Q: The target is gluconokinase from Taeniidae: MVPIVLMGPSGCGKSTIAFLLQSKLHCTFIEGDVLHPNHNISKMSSGVPLTDEDRLPWLERIHSAITEARLYSQSTLVIVTCSALKRQYREVLARPPNTDILFIFLEAPRDVLEARVCQREGHFLPPSILQSQLETLEVPRAGMESSFTVDATLQPGEIVAKILGKLGLTQ

The starting design is a 70-residue minibinder: DLLREMKEAFRAFQRIARGRDGRSPGSIARLRRLAKRIIELFERIEGSDDPEVREEAEEIMQELIRYFFQ

A model of the two together, with the target as the first chain:
Amino acid sequence: MVPIVLMGPSGCGKSTIAFLLQSKLHCTFIEGDVLHPNHNISKMSSGVPLTDEDRLPWLERIHSAITEARLYSQSTLVIVTCSALKRQYREVLARPPNTDILFIFLEAPRDVLEARVCQREGHFLPPSILQSQLETLEVPRAGMESSFTVDATLQPGEIVAKILGKLGLTQ
Amino acid sequence: DLLREMKEAFRAFQRIARGRDGRSPGSIARLRRLAKRIIELFERIEGSDDPEVREEAEEIMQELIRYFFQ
Repeated sequence: MVPIVLMGPSGCGKSTIAFLLQSKLHCTFIEGDVLHPNHNISKMSSGVPLTDEDRLPWLERIHSAITEARLYSQSTLVIVTCSALKRQYREVLARPPNTDILFIFLEAPRDVLEARVCQREGHFLPPSILQSQLETLEVPRAGMESSFTVDATLQPGEIVAKILGKLGLTQ
Repeated sequence: DLLREMKEAFRAFQRIARGRDGRSPGSIARLRRLAKRIIELFERIEGSDDPEVREEAEEIMQELIRYFFQ
């Protein structure tokens, strides 16, 4: 059972792709954002960016959730959504026993991300939050981390097909 | 009844968020005030002895979180 992390800034399509993967596979899904401690939710709802210190307990909760899913689930795949913007955040998630995590980076140009965030129902986060995420982003490098980059401007079905091909699940 | 108050606040939040004026400064201010109230009610409900009340409140929080993080 290989855990995959769909990563990227707001607007990159993490939730859409997770939903489509779940519709095609019997998998365990971990929605990273719902694991934030209440303190983080309060900061974000006020428009205040999270610090690295704020994120550590959240990342540890995600790491624990992945570990539990591997111990207690019969699924062949664990799917995680998490922005995972810095390498140090990805390193927390990839601590033992989850060293085999594959990070799938959903890459899109800034203007595409901005348009998608602005079009979402209930979008009230200011553009400064996306700007902060883009400034935080440390793009995973092939060969330095276990990662796979997909063009998030493609149609969602095509993105899913590329992910399934990478995982060897096209059949 | 804390759960009822939380549900009412969240329905009001959704109504404003679904409106096409949702990005006006007035709408953003209202959404922030409602989010603060929903979070405060949730924190009080976390102490409830009733697991069904906690579970319903957690479902509301997960939906609220999606407005902020996704």

A: All structures and binding effects discussed here are inferred by computation rather than measured.

Q: Would I65V hurt how this binder sticks to the target?

A: No, it is predicted to help. In the binder's third helix, Ile65 rests against the target's Asp33, Val34 and Ile41. Valine keeps Asp33 and Ile41, while binder Gln70 gains a hydrogen bond to Asp33. A smaller branched side chain may let the helix end settle more comfortably. This variant becomes the template, the design that further substitutions build on.

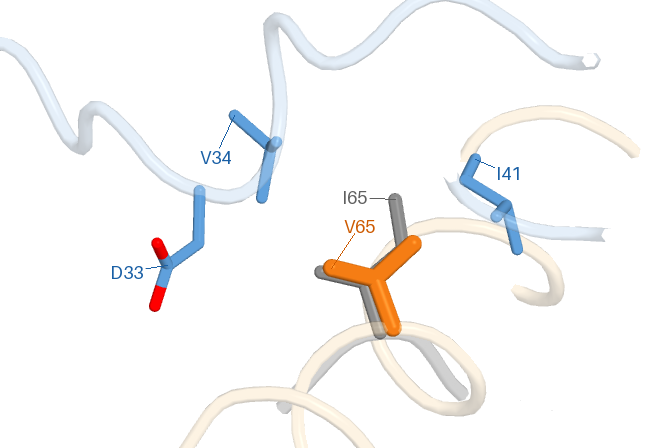
I65V beside target Asp33, Val34 and Ile41, with the old side chain gray, the new one orange and target residues blue. Only one of the repeated predictions is pictured each time, with dashes for its possible hydrogen bonds; only those that persist from model to model count as bonds in the text.

Q: How does Q70G alter the interaction?

A: The modelled interaction is about as strong as before. Glycine gives up the hydrogen bonds from the binder's terminal glutamine to target Ser15, Glu31 and Asp33, but keeps the backbone bond to Arg120. Elsewhere, binder Ile28 meets target Phe124 and binder Ala17 leaves target Gly122. The glutamine's bonds seem to add little, perhaps because water competes for them. The template stays.

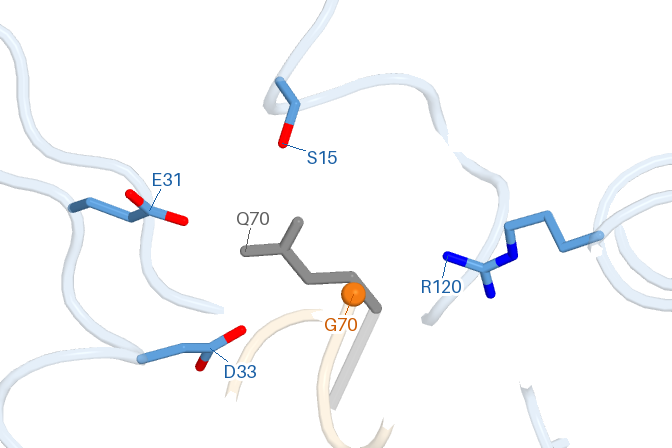
Q70G with target Ser15, Glu31, Asp33 and Arg120.

Q: Does F69L+Q70S tend to improve or spoil binding?

A: It is predicted to spoil it badly. In the template, binder Phe69 nestles among target Asp33, His36, Ile41 and Met44, next to the hydrogen bonds of Gln70. The variant cannot be placed reliably on the target, so there are no new contacts to read, and this pair alone cannot show which substitution is responsible. Neither is kept.

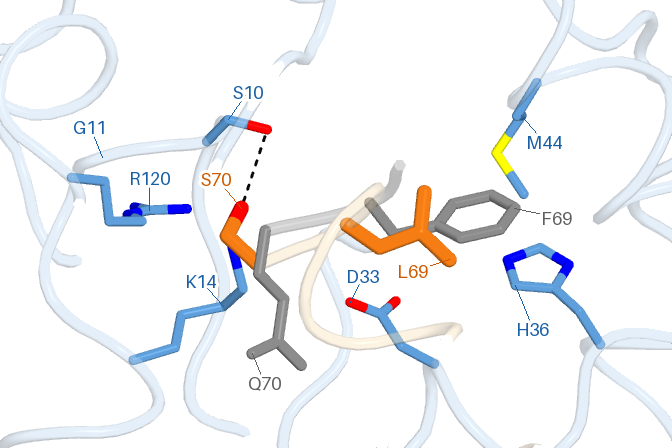
F69L+Q70S with target residues including Asp33, His36, Met44 and Arg120.

Q: Gain, loss or no change from F69L alone?

A: A large predicted loss, again without a dependable bound structure. Leucine is hydrophobic too, but smaller and without a flat ring. This template apparently relies on the ring's reach across target Asp33, His36, Ile41 and Met44, so the binder keeps Phe69.

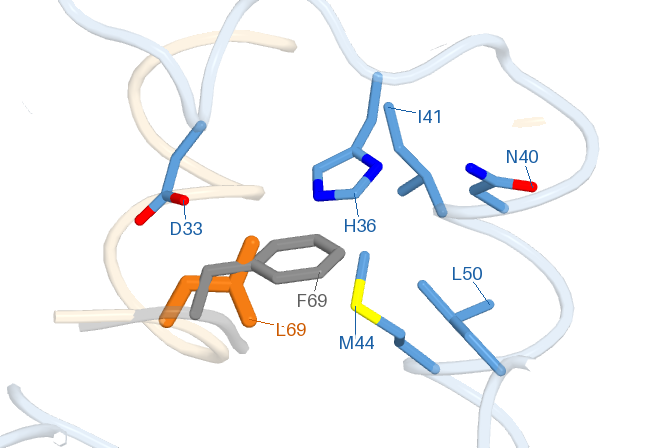
F69L among target Asp33, His36, Asn40, Ile41, Met44 and Leu50.

Q: Is the R23K+F69L variant predicted to be the better binder?

A: No, it is predicted to be far worse and is set aside. Arg23, in a binder loop, lies against target Cys118. Lysine preserves the charge, but its contacts are unknown because the binder's placement is uncertain. F69L alone already does comparable damage, so the most to say is that R23K does not rescue it.

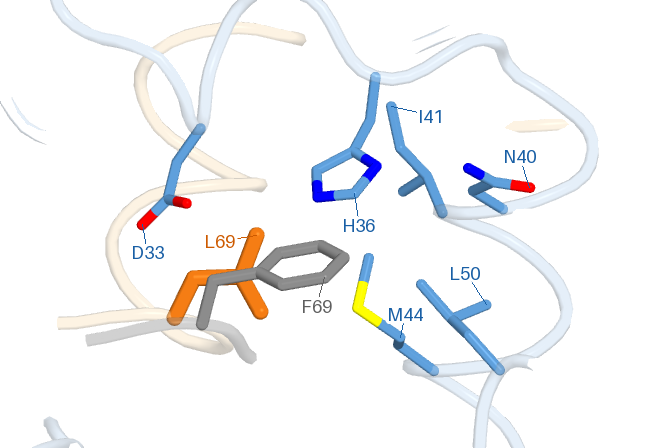
The F69L substitution with target Asp33, His36, Ile41 and Met44 among the residues drawn.

Q: Can the Q62N variant out-bind the template?

A: Yes, it is expected to. This third-helix position touches target Val34 as either glutamine or asparagine, so the contacts don't explain the gain. One possibility is that the shorter amide side chain has less freedom to lose on binding. Q62N joins the template.

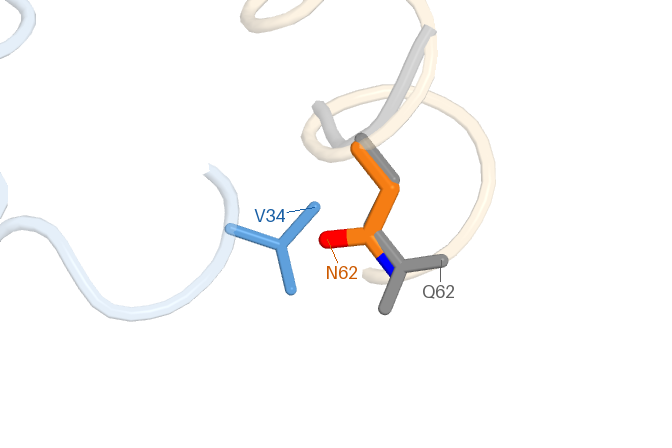
Q62N beside target Val34.

Q: Would Q70G hurt binding in this updated template?

A: No, the prediction shows no real effect. The side-chain hydrogen bonds to target Glu31 and Asp33 go, the backbone bond to Arg120 remains, and binder Ile39 picks up target Ser42. The glutamine side chain again looks dispensable, but removing it brings no advantage, so it stays.

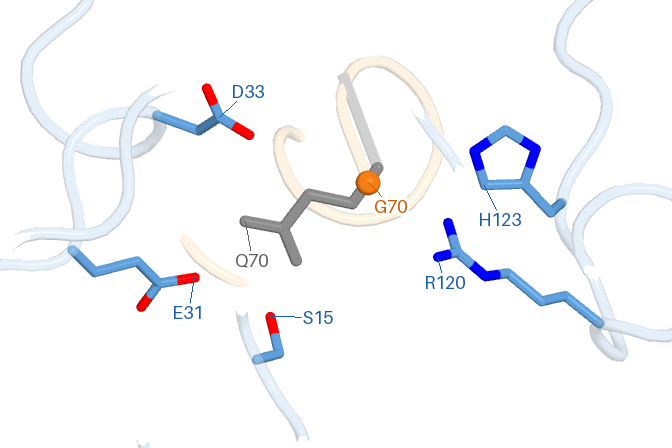
Q70G with target Ser15, Glu31, Asp33, Arg120 and His123.

Q: What does F42L do to the interaction?

A: The computed interaction is greatly diminished. Phe42, in the binder's second helix, lies against target Asn38, which leucine only grazes. An aromatic face can offer an amide a broad surface, and leucine probably lacks the reach. A new contact between binder Tyr67 and target His123 does not make up for it, and Phe42 is retained.

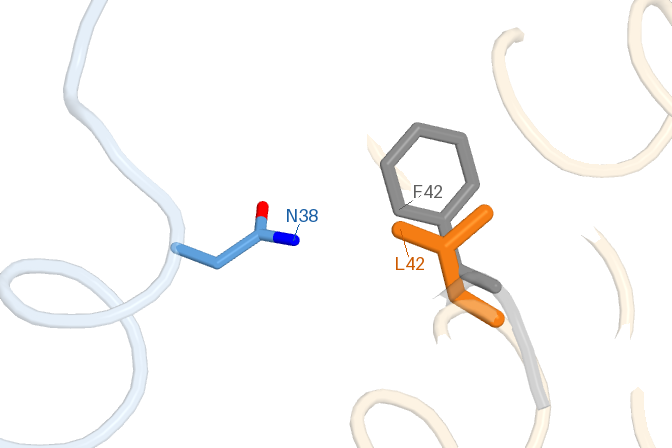
F42L beside target Asn38.

Q: Is K36A+M61R likely to improve binding or spoil it?

A: It is predicted to improve it. Binder Met61 leans on target Ile41, whereas arginine hydrogen-bonds to the target backbone at Val34 and His36, and to Asn38. Its long side chain ends in hydrogen-bond donors well suited to backbone carbonyls. In the second helix, binder Lys36 has no lasting target contact and alanine just brushes target Ser45, while binder Glu43 now meets Asn38. Arginine looks the likelier contributor, but no variant separates the substitutions. Both enter the template.

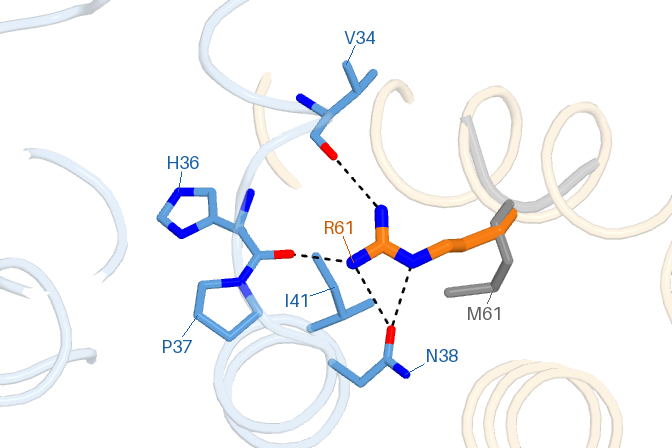
M61R with target Val34, His36, Pro37, Asn38 and Ile41.

Q: Gain, loss or no change from Y67N?

A: A predicted loss. Tyr67, in the binder's third helix, sits against Gly122 in a target loop. Asparagine keeps that contact and adds a backbone-to-backbone hydrogen bond with target Phe124, which binder Ile28 also reaches. These contacts don't account for the loss, though asparagine's poor fit to helices might. The template keeps Tyr67.

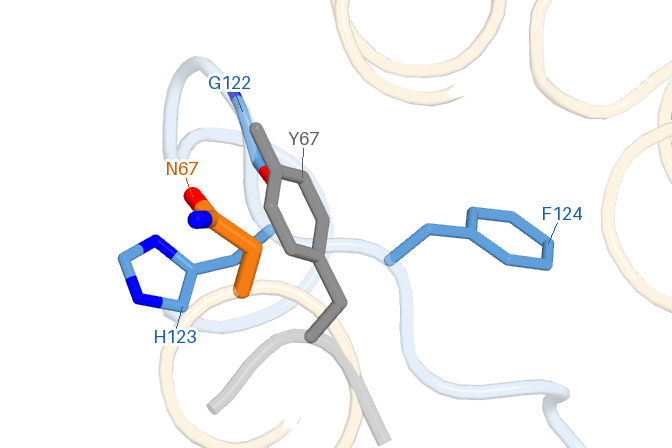
Y67N with target Gly122, His123 and Phe124.

Q: Is A35L predicted to make a better binder?

A: No, a worse one. Ala35, in the binder's second helix, only skims target Ser45, and leucine makes fuller contact. More contact need not be favorable: a bulky nonpolar group may crowd the small polar serine or screen its hydroxyl from water. Alanine stays.

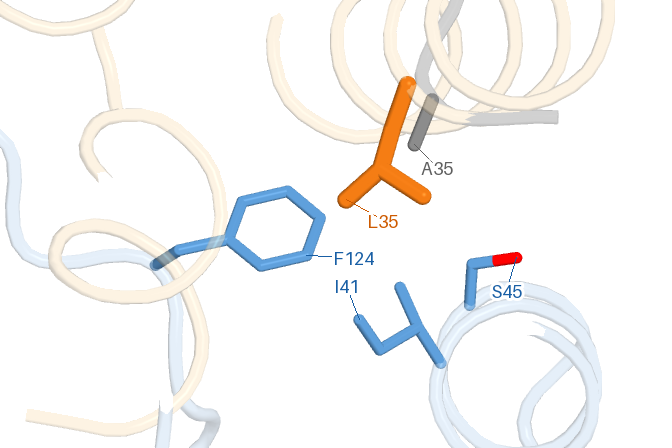
A35L with target Ile41, Ser45 and Phe124.

Q: Can the R66E variant out-bind the template?

A: No, it falls short in the prediction. Arg66, in the binder's third helix, forms a salt bridge with target Glu31. Glutamate loses it and makes only glancing contact with target His123. Reversing the charge probably trades attraction for repulsion near this acidic patch, so Arg66 remains.

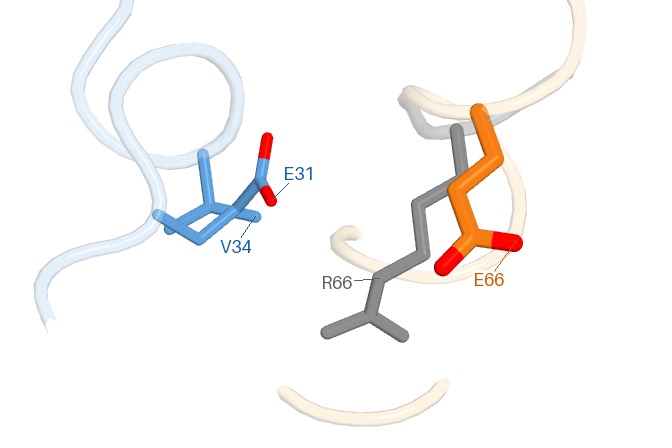
R66E with target Glu31 and Val34.

Q: Would F68I weaken the binder's hold?

A: No, it is actually expected to strengthen it. Phe68, near the end of the binder's third helix, contacts target Ser45 and Phe124. Isoleucine keeps both and adds Met44, and binder Gln70 recovers a hydrogen bond to target Asp33. The compact, branched shape may fit better beside the methionine than a ring does. F68I is carried forward.

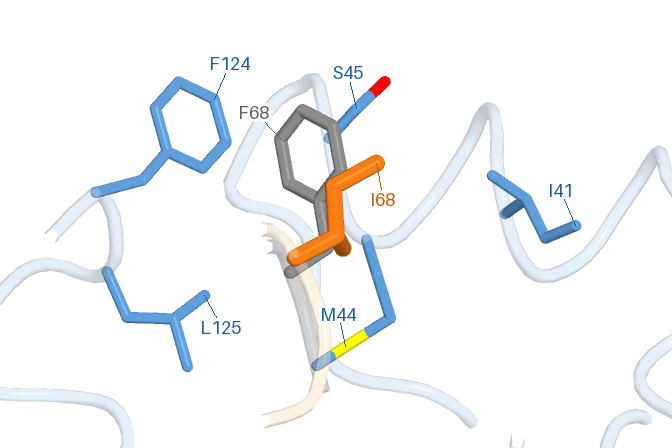
F68I with target Ile41, Met44, Ser45, Phe124 and Leu125.

Q: How does V53A affect the interaction?

A: It leaves predicted binding essentially unaltered. Neither valine nor alanine at this third-helix position stays in touch with the target, which probably explains the indifference. The template keeps Val53.

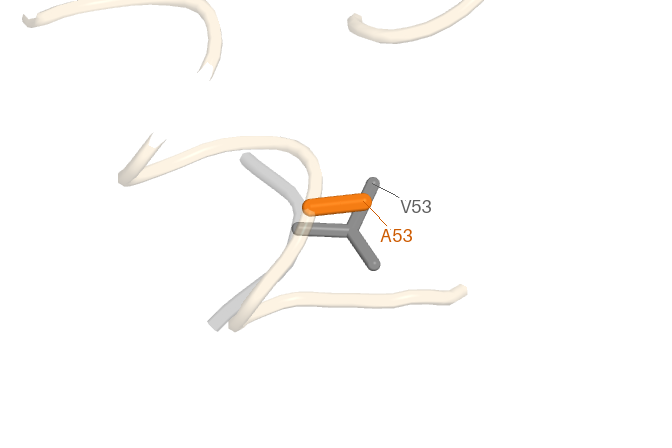
V53A, with no target residue near enough to be drawn.

Q: Does R32K+F69L tend to improve or spoil binding?

A: It seems to do neither in the prediction. In the binder's second helix, Lys32 touches target Ser46 just as arginine does. Leu69 holds on to target Asp33 and Met44 but loses His36 and Ile41. Since every earlier variant with F69L fares far worse, the need for the ring appears to depend on context. The substitutions adopted since then may anchor the binder well enough to tolerate leucine, although a contribution from R32K cannot be excluded. The template is unchanged.

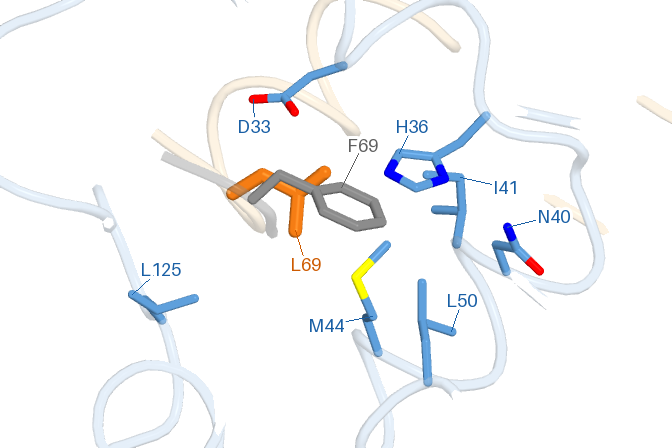
F69L with target residues including Asp33, His36, Ile41, Met44 and Leu125.

Q: Which design is best overall?

A: The one carrying K36A+M61R+Q62N+I65V+F68I. It is predicted to bind far better than the starting design, with a confidently modelled interface.

Its sequence is: DLLREMKEAFRAFQRIARGRDGRSPGSIARLRRLAARIIELFERIEGSDDPEVREEAEEIRNELVRYIFQ

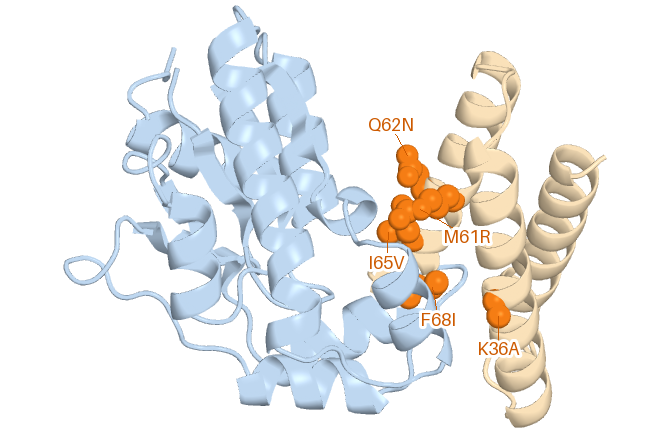
The final complex, with the target pale blue, the binder pale orange and side chains that differ from the start as orange spheres.

Q: What does this target want from a binder?

A: The predictions favor a third helix that fits closely against the target's stretch from Asp33 to Ser45, with compact branched side chains at binder Val65 and Ile68 and a ring at Phe69. Around these they favor Arg66 to pair with target Glu31, the shorter amide of Asn62, and Arg61, assessed only alongside Ala36, to hydrogen-bond to the target backbone and Asn38. They also prefer aromatic Phe42 against target Asn38, Tyr67 against target Gly122, and small Ala35 opposite target Ser45.

In the binder, they argue against leucine at 35 or 42, a negative charge at 66 and asparagine at 67. Leucine at 69 is risky, tolerated only in the final template together with Lys32. Trimming Val53 to alanine or Gln70 to glycine makes little predicted difference.